Reshaping a minibinder against a PTS EIIA domain

The starting design is a 69-residue helical minibinder that lays its first two helices against a PTS EIIA type-2 domain-containing protein from Bacillota. All structures here are computer predictions, and every outcome is calculated from the modelled interface rather than measured.

Target: MEVKNIVDLKTIKTKMRARTKDEALKELTELLLKNEYITDVDGFMKDIYAREAEGQTGIGNYIAIPHGKSDFVKKIGVAIGIIEEEIPWETLDGKGVKGIILFAVGNDNDGAQNHLKLLSLFARKLGNDEVVANILQSKKAEDVKAAFSN

Starting design: SREGFLKILSFVIILIADGFTVEEIDEFLRAVFEEDSEGEVETLLRLAREYGFTDAAEAFREVLRRRRQ

The two are predicted to dock like this:
Amino acid sequence: MEVKNIVDLKTIKTKMRARTKDEALKELTELLLKNEYITDVDGFMKDIYAREAEGQTGIGNYIAIPHGKSDFVKKIGVAIGIIEEEIPWETLDGKGVKGIILFAVGNDNDGAQNHLKLLSLFARKLGNDEVVANILQSKKAEDVKAAFSN
Amino acid sequence: SREGFLKILSFVIILIADGFTVEEIDEFLRAVFEEDSEGEVETLLRLAREYGFTDAAEAFREVLRRRRQ
């Protein structure tokens, strides 16, 4: 499993104008439904917020990695959103969020292992400041995918 | 870099909230760092203590303990 094979151009949205966590998550969740990663928007949103209640998903440098470990996941994947202006989000560094990587992972035993593997792969990429900078200044979906391919 | 370590610390805090075990956290750390990462884990432990993330500090301490056994 490699990041470039998980990152799908059809579930990347740049220049988002969302102003709240809820608006941003809703837009990305709808992309996951449209592209057959999940089966139900409201159910998946509920699972996202169940996880948000367990602790913050912001990792600093304007990035958040919300996730839904959910029975509504049909196919493991991610949706990535780049927002024009930072929005409020619970993060370690107290800054807002401009880049969102929303993970869709299953609720079964394979889901937990796939989740750990995805987090490891993304952590390697996002630990590189140049990768983060390229993602945050992306103007189109292809820019975002290219940042993860380097 | 310190910013890179803080991002990795954030990932570990997220893994703890997700209910992953110390063994799974160690697997993650080995996947993120390419070589023997004892020094990197010690840096993460110092940062976790500095910022007051006691659950993360305990996880890093346990990782180090297990690796030294």

The binder's first helix sets Phe11 among the target's Ile59, Ile65, Leu119 and Ala123. On either side, binder Lys7 forms a salt bridge with target Asp129, and binder Asp18 forms one with target Arg51. The binder's Phe20, in a loop, and Phe28, on the second helix, rest along the target helix that carries Leu116 and Leu119.

The first design carries p.Asp18Thr; predicted binding is greatly diminished. Aspartate pairs with the target's Arg51 and hydrogen bonds to its His67 and His115, while threonine keeps only a hydrogen bond to Arg51. A neutral hydroxyl is probably a poor substitute for a carboxylate here.

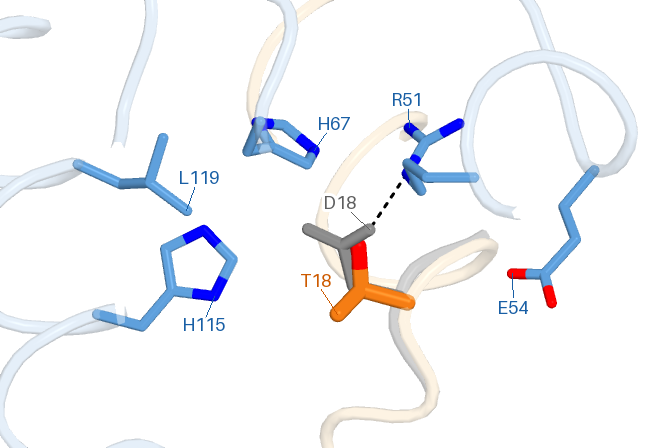
Binder mutation p.Asp18Thr, with the old side chain in gray, the new one in orange, and target residues including Arg51, His67 and His115 in blue. Here and below, any dashes link polar atoms that lie close in one sampled model; the text goes by what most predictions agree on, which may be fewer bonds.

The p.Ser1Gly and p.Phe11Asp variant is also built from the starting design, and is predicted to be much the weaker binder. Binder Ser1 only grazes target Asp129, whereas Phe11 fills a hydrophobic patch. Burying a charge there is the likelier problem, but the variant cannot be placed reliably on the target, so its contacts are unknown.

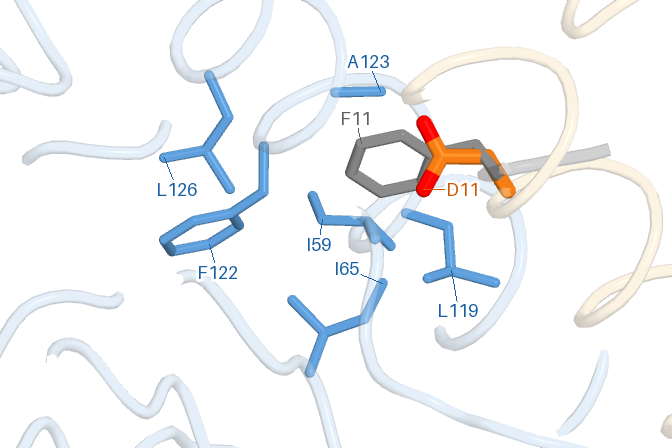
Mutation p.Phe11Asp with target Ile59, Ile65, Leu119 and Ala123.

Pairing p.Lys7Glu with p.Ile14Ala is worth a look, because it impairs predicted binding. Glutamate trades lysine's salt bridge to target Asp129 and packing on Leu126 and Gly127 for a hydrogen bond to target Asn61. Alanine gives up packing on target Thr57 and Ile65, making only a backbone hydrogen bond to Arg51. Either loss on the first helix could be responsible.

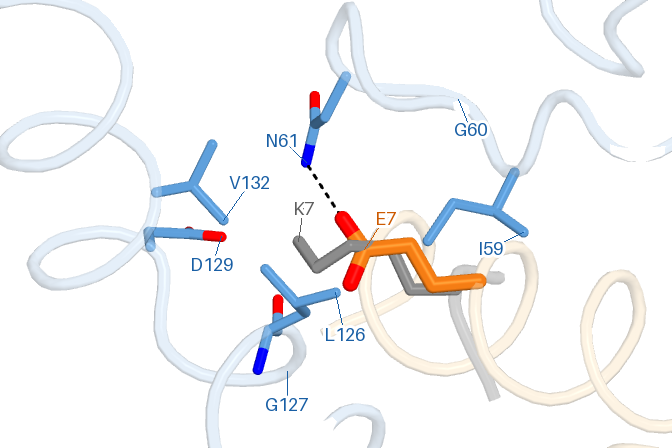
Mutation p.Lys7Glu near target Asn61, Leu126, Gly127 and Asp129.

With p.Leu15Met on the first helix, predicted binding is enhanced. Leucine leans on target Leu116, while the longer, more flexible methionine reaches Leu119, which binder Phe20 now touches too. Binder Ile14 gains a backbone hydrogen bond to target Arg51. The new fit seems to outweigh losing binder Asp18's hydrogen bond to target His115 and binder Glu34's salt bridge to target Arg124. This becomes the working design.

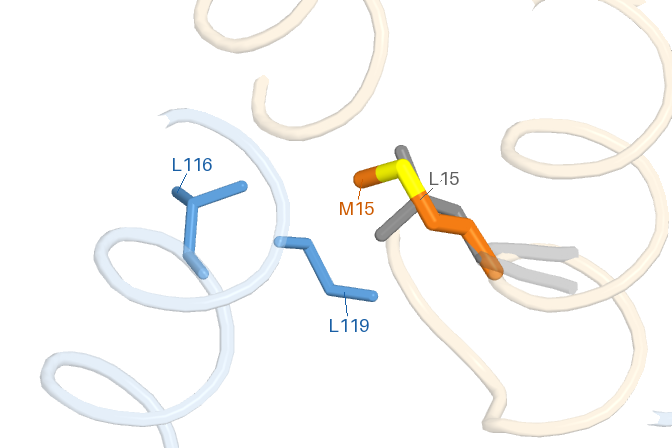
Mutation p.Leu15Met beside target Leu116 and Leu119.

Built from that working design, the p.Glu3Leu and p.Asp18Arg variant is predicted to bind far more weakly. Binder position 3 hardly meets the target in either form. Arg18 finds hydrogen bonds to the backbone of target Arg51 and Gly55, but loses the salt bridge and the bond to His67. The charge reversal is the likelier cause.

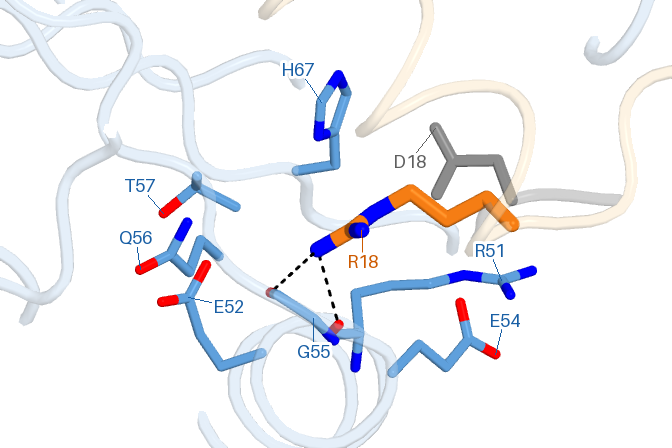
Mutation p.Asp18Arg with target Arg51, Glu54, Gly55 and His67.

On the second helix, p.Ala31Glu doesn't appreciably move predicted binding. Alanine skims the target's Ser120 and Arg124, and glutamate settles against Ser120 without forming a salt bridge. That contact apparently adds little, and the mutation is not kept.

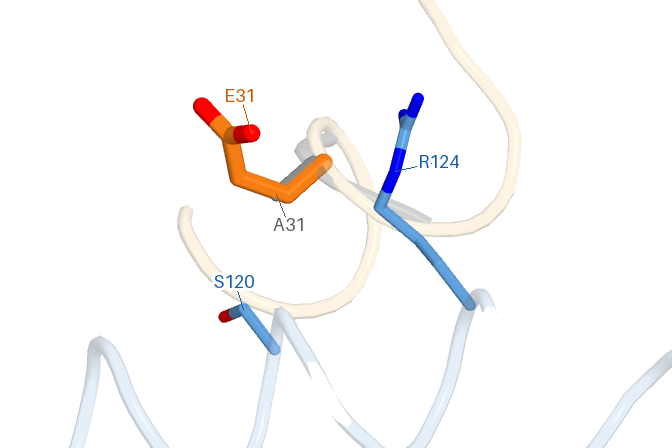
Mutation p.Ala31Glu beside target Ser120 and Arg124.

The next design carries p.Asp18Leu; predicted binding is sharply diminished. Leucine still lies against target Arg51 and His67, but its side chain can form neither the salt bridge nor the hydrogen bond. Since it branches much like aspartate, filling the space appears to be insufficient.

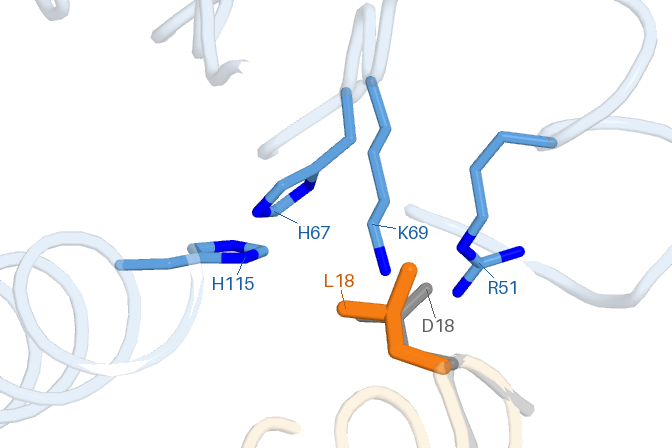
Mutation p.Asp18Leu among target Arg51, His67, Lys69 and His115.

The p.Glu27Met variant is predicted to be neither clearly stronger nor weaker than the working design. Both side chains reach from the second helix to target Leu116, and the greasier one seems to offer no advantage. Binder Glu27 stays.

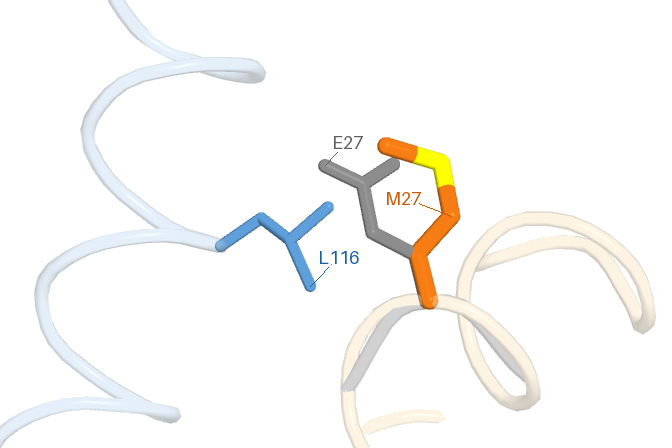
Mutation p.Glu27Met next to target Leu116.

Combining p.Phe11Val and p.Phe20Leu severely impairs predicted binding. Of the hydrophobic patch, Val11 holds only target Ala123, while Leu20 keeps target Leu116 but loses His115 and Leu119. Both smaller side chains cover less surface than the rings, though their shares of the loss cannot be separated.

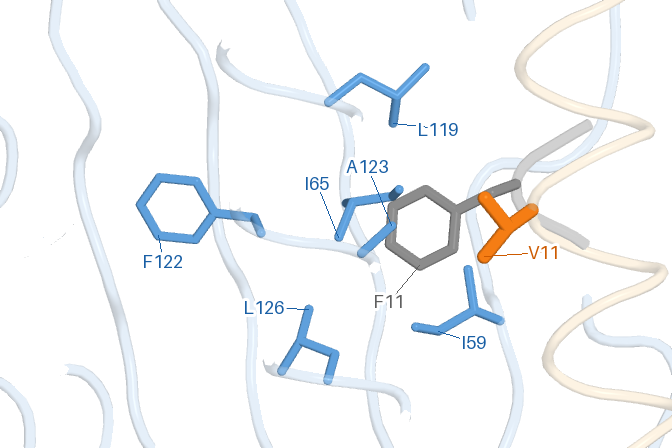
Mutation p.Phe11Val with target Ile59, Ile65, Leu119 and Ala123.

With p.Asp18Ser, predicted binding is diminished. Serine loses the salt bridge but hydrogen bonds to both Arg51 and His67 of the target. Keeping both polar links may explain why the drop is milder than with threonine or leucine.

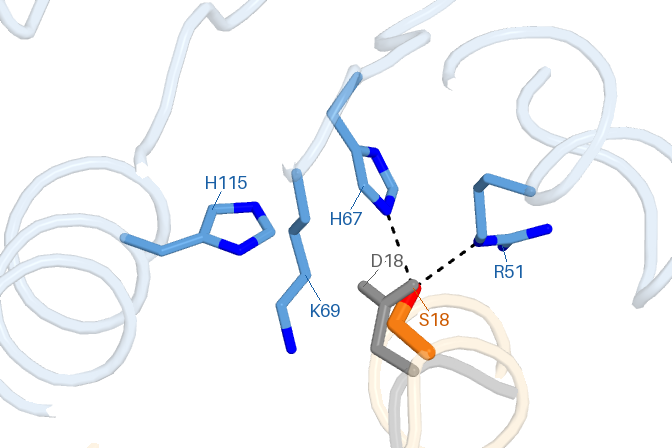
Mutation p.Asp18Ser among target Arg51, His67, Lys69 and His115.

The p.Phe11Ile variant, built from the working design, is the weaker binder in the prediction. Isoleucine retains target Ile59 and Ala123 but misses Ile65 and Leu119. This suggests that the patch needs the ring's reach as well as its hydrophobicity.

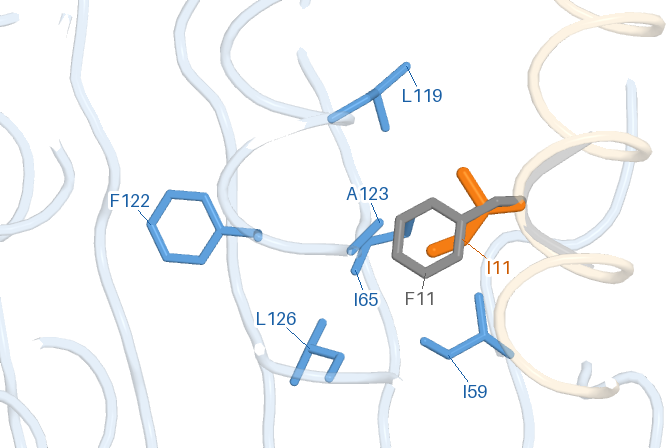
Mutation p.Phe11Ile with target Ile59, Ile65, Leu119 and Ala123.

Pairing p.Phe11Ile with p.Ala17Pro is worth a look, because it also impairs predicted binding. Isoleucine loses the same contacts, and proline loosens alanine's contact with target Glu54. Proline can strain a helix, but isoleucine alone gives a similar outcome, so no separate penalty is evident.

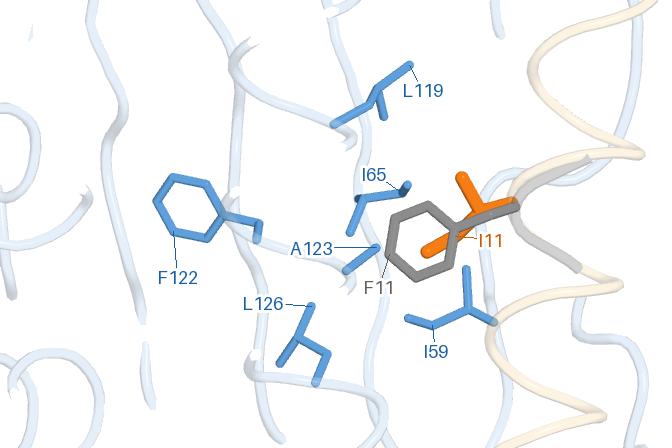
Mutation p.Phe11Ile in the paired design, with target Ile59, Phe122 and Ala123.

Next comes p.Glu24Trp on the second helix; predicted binding is diminished. Glutamate touches target Leu116, and tryptophan spreads over Ala112 and Gln113 as well. These broader contacts don't explain the decline.

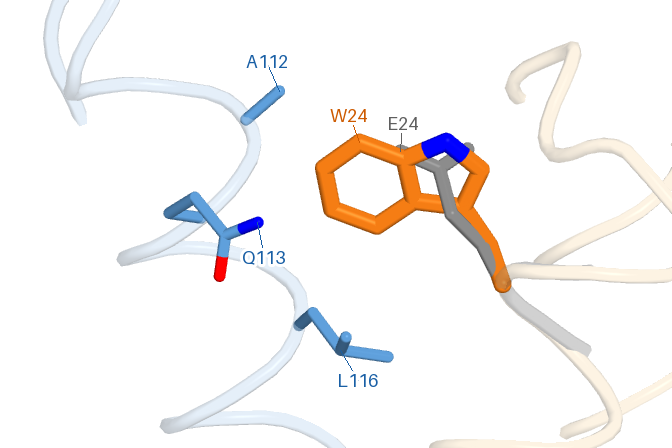
Mutation p.Glu24Trp beside target Ala112, Gln113 and Leu116.

The p.Leu6Val and p.Glu27Leu variant is expected to bind about as well as the working design. Binder position 6 still meets target Leu92, and position 27 still meets target Leu116, consistent with tolerant sites. Neither mutation is kept.

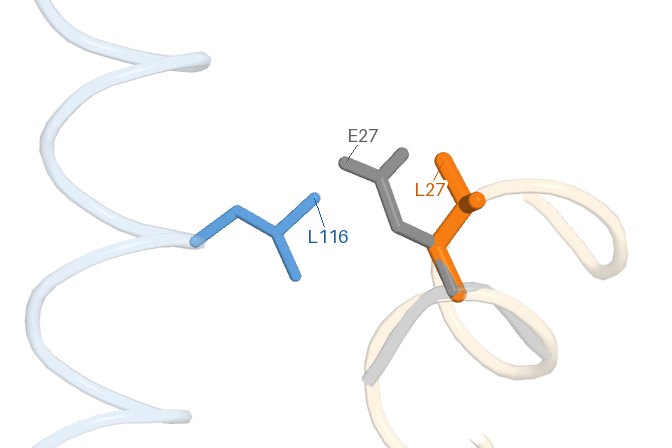
Mutation p.Glu27Leu next to target Leu116.

Together, p.Glu3Ser and p.Phe53Glu improve predicted binding. On the first helix, Glu3 only brushes target Asn61, whereas serine hydrogen bonds to target Asp129 and may relieve repulsion between the two acids. In a binder loop, Glu53 rests on target Leu92 as phenylalanine does. Neither mutation is tested alone, and both join the working design.

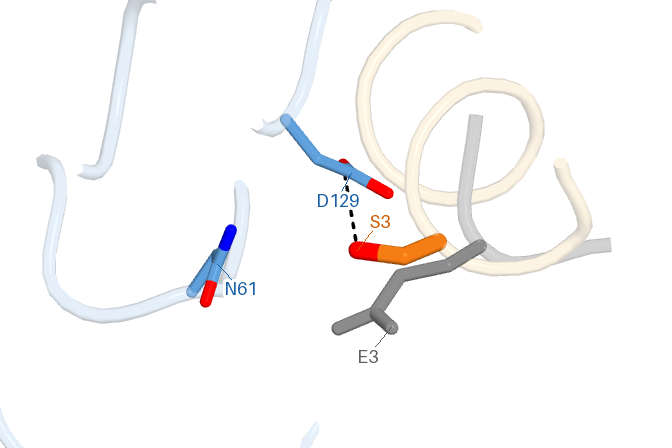
Mutation p.Glu3Ser near target Asn61 and Asp129.

With p.Gly4Arg and p.Glu34Gly added, predicted binding is enhanced. Arg4 packs against target Gly127, which glycine scarcely reaches, and may also steady the first helix. In the loop after the second helix, Gly34 gives up a salt bridge to target Arg124, present again in the working design, and makes no lasting contact. The gain belongs to the pair, and both are kept.

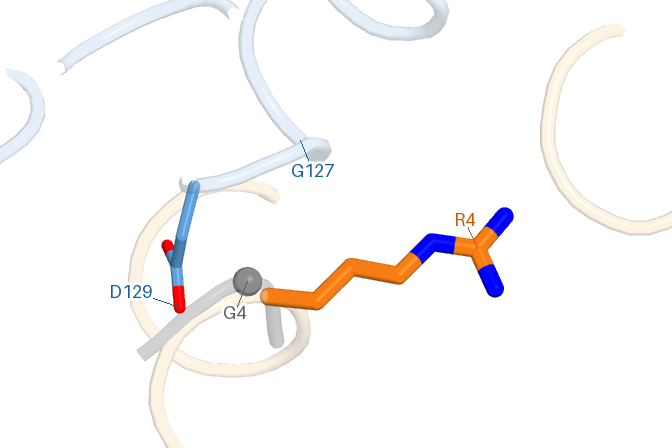
Mutation p.Gly4Arg near target Gly127 and Asp129.

The best design overall combines p.Glu3Ser, p.Gly4Arg, p.Leu15Met, p.Glu34Gly and p.Phe53Glu. Its interface is modelled with confidence, and it is predicted to bind far better than the starting design.

Final design: SRSRFLKILSFVIIMIADGFTVEEIDEFLRAVFGEDSEGEVETLLRLAREYGETDAAEAFREVLRRRRQ

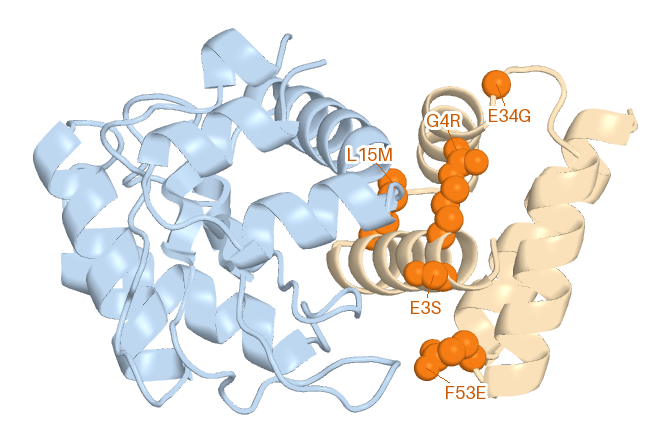
The final complex, with the target in pale blue, the binder in pale orange, and side chains that differ from the start as orange spheres.

Against this target, the predictions favor two anchors on the binder's first helix: phenylalanine at 11 to span the hydrophobic patch, and aspartate at 18 to engage target Arg51 and His67. They prefer methionine to leucine at 15, where it joins binder Phe20 and Phe28 around target Leu119. Paired mutations give less direct support for keeping binder Lys7, Ile14 and Phe20, and for Ser3 and Arg4 near target Asp129 and Gly127.

Binder positions 6, 27 and 31 tolerate the changes tried, and the salt bridge from 34 looks dispensable. The predictions argue against a smaller or charged side chain at 11, losing the carboxylate at 18, tryptophan at 24 and, more tentatively, acids facing the target's Asp129.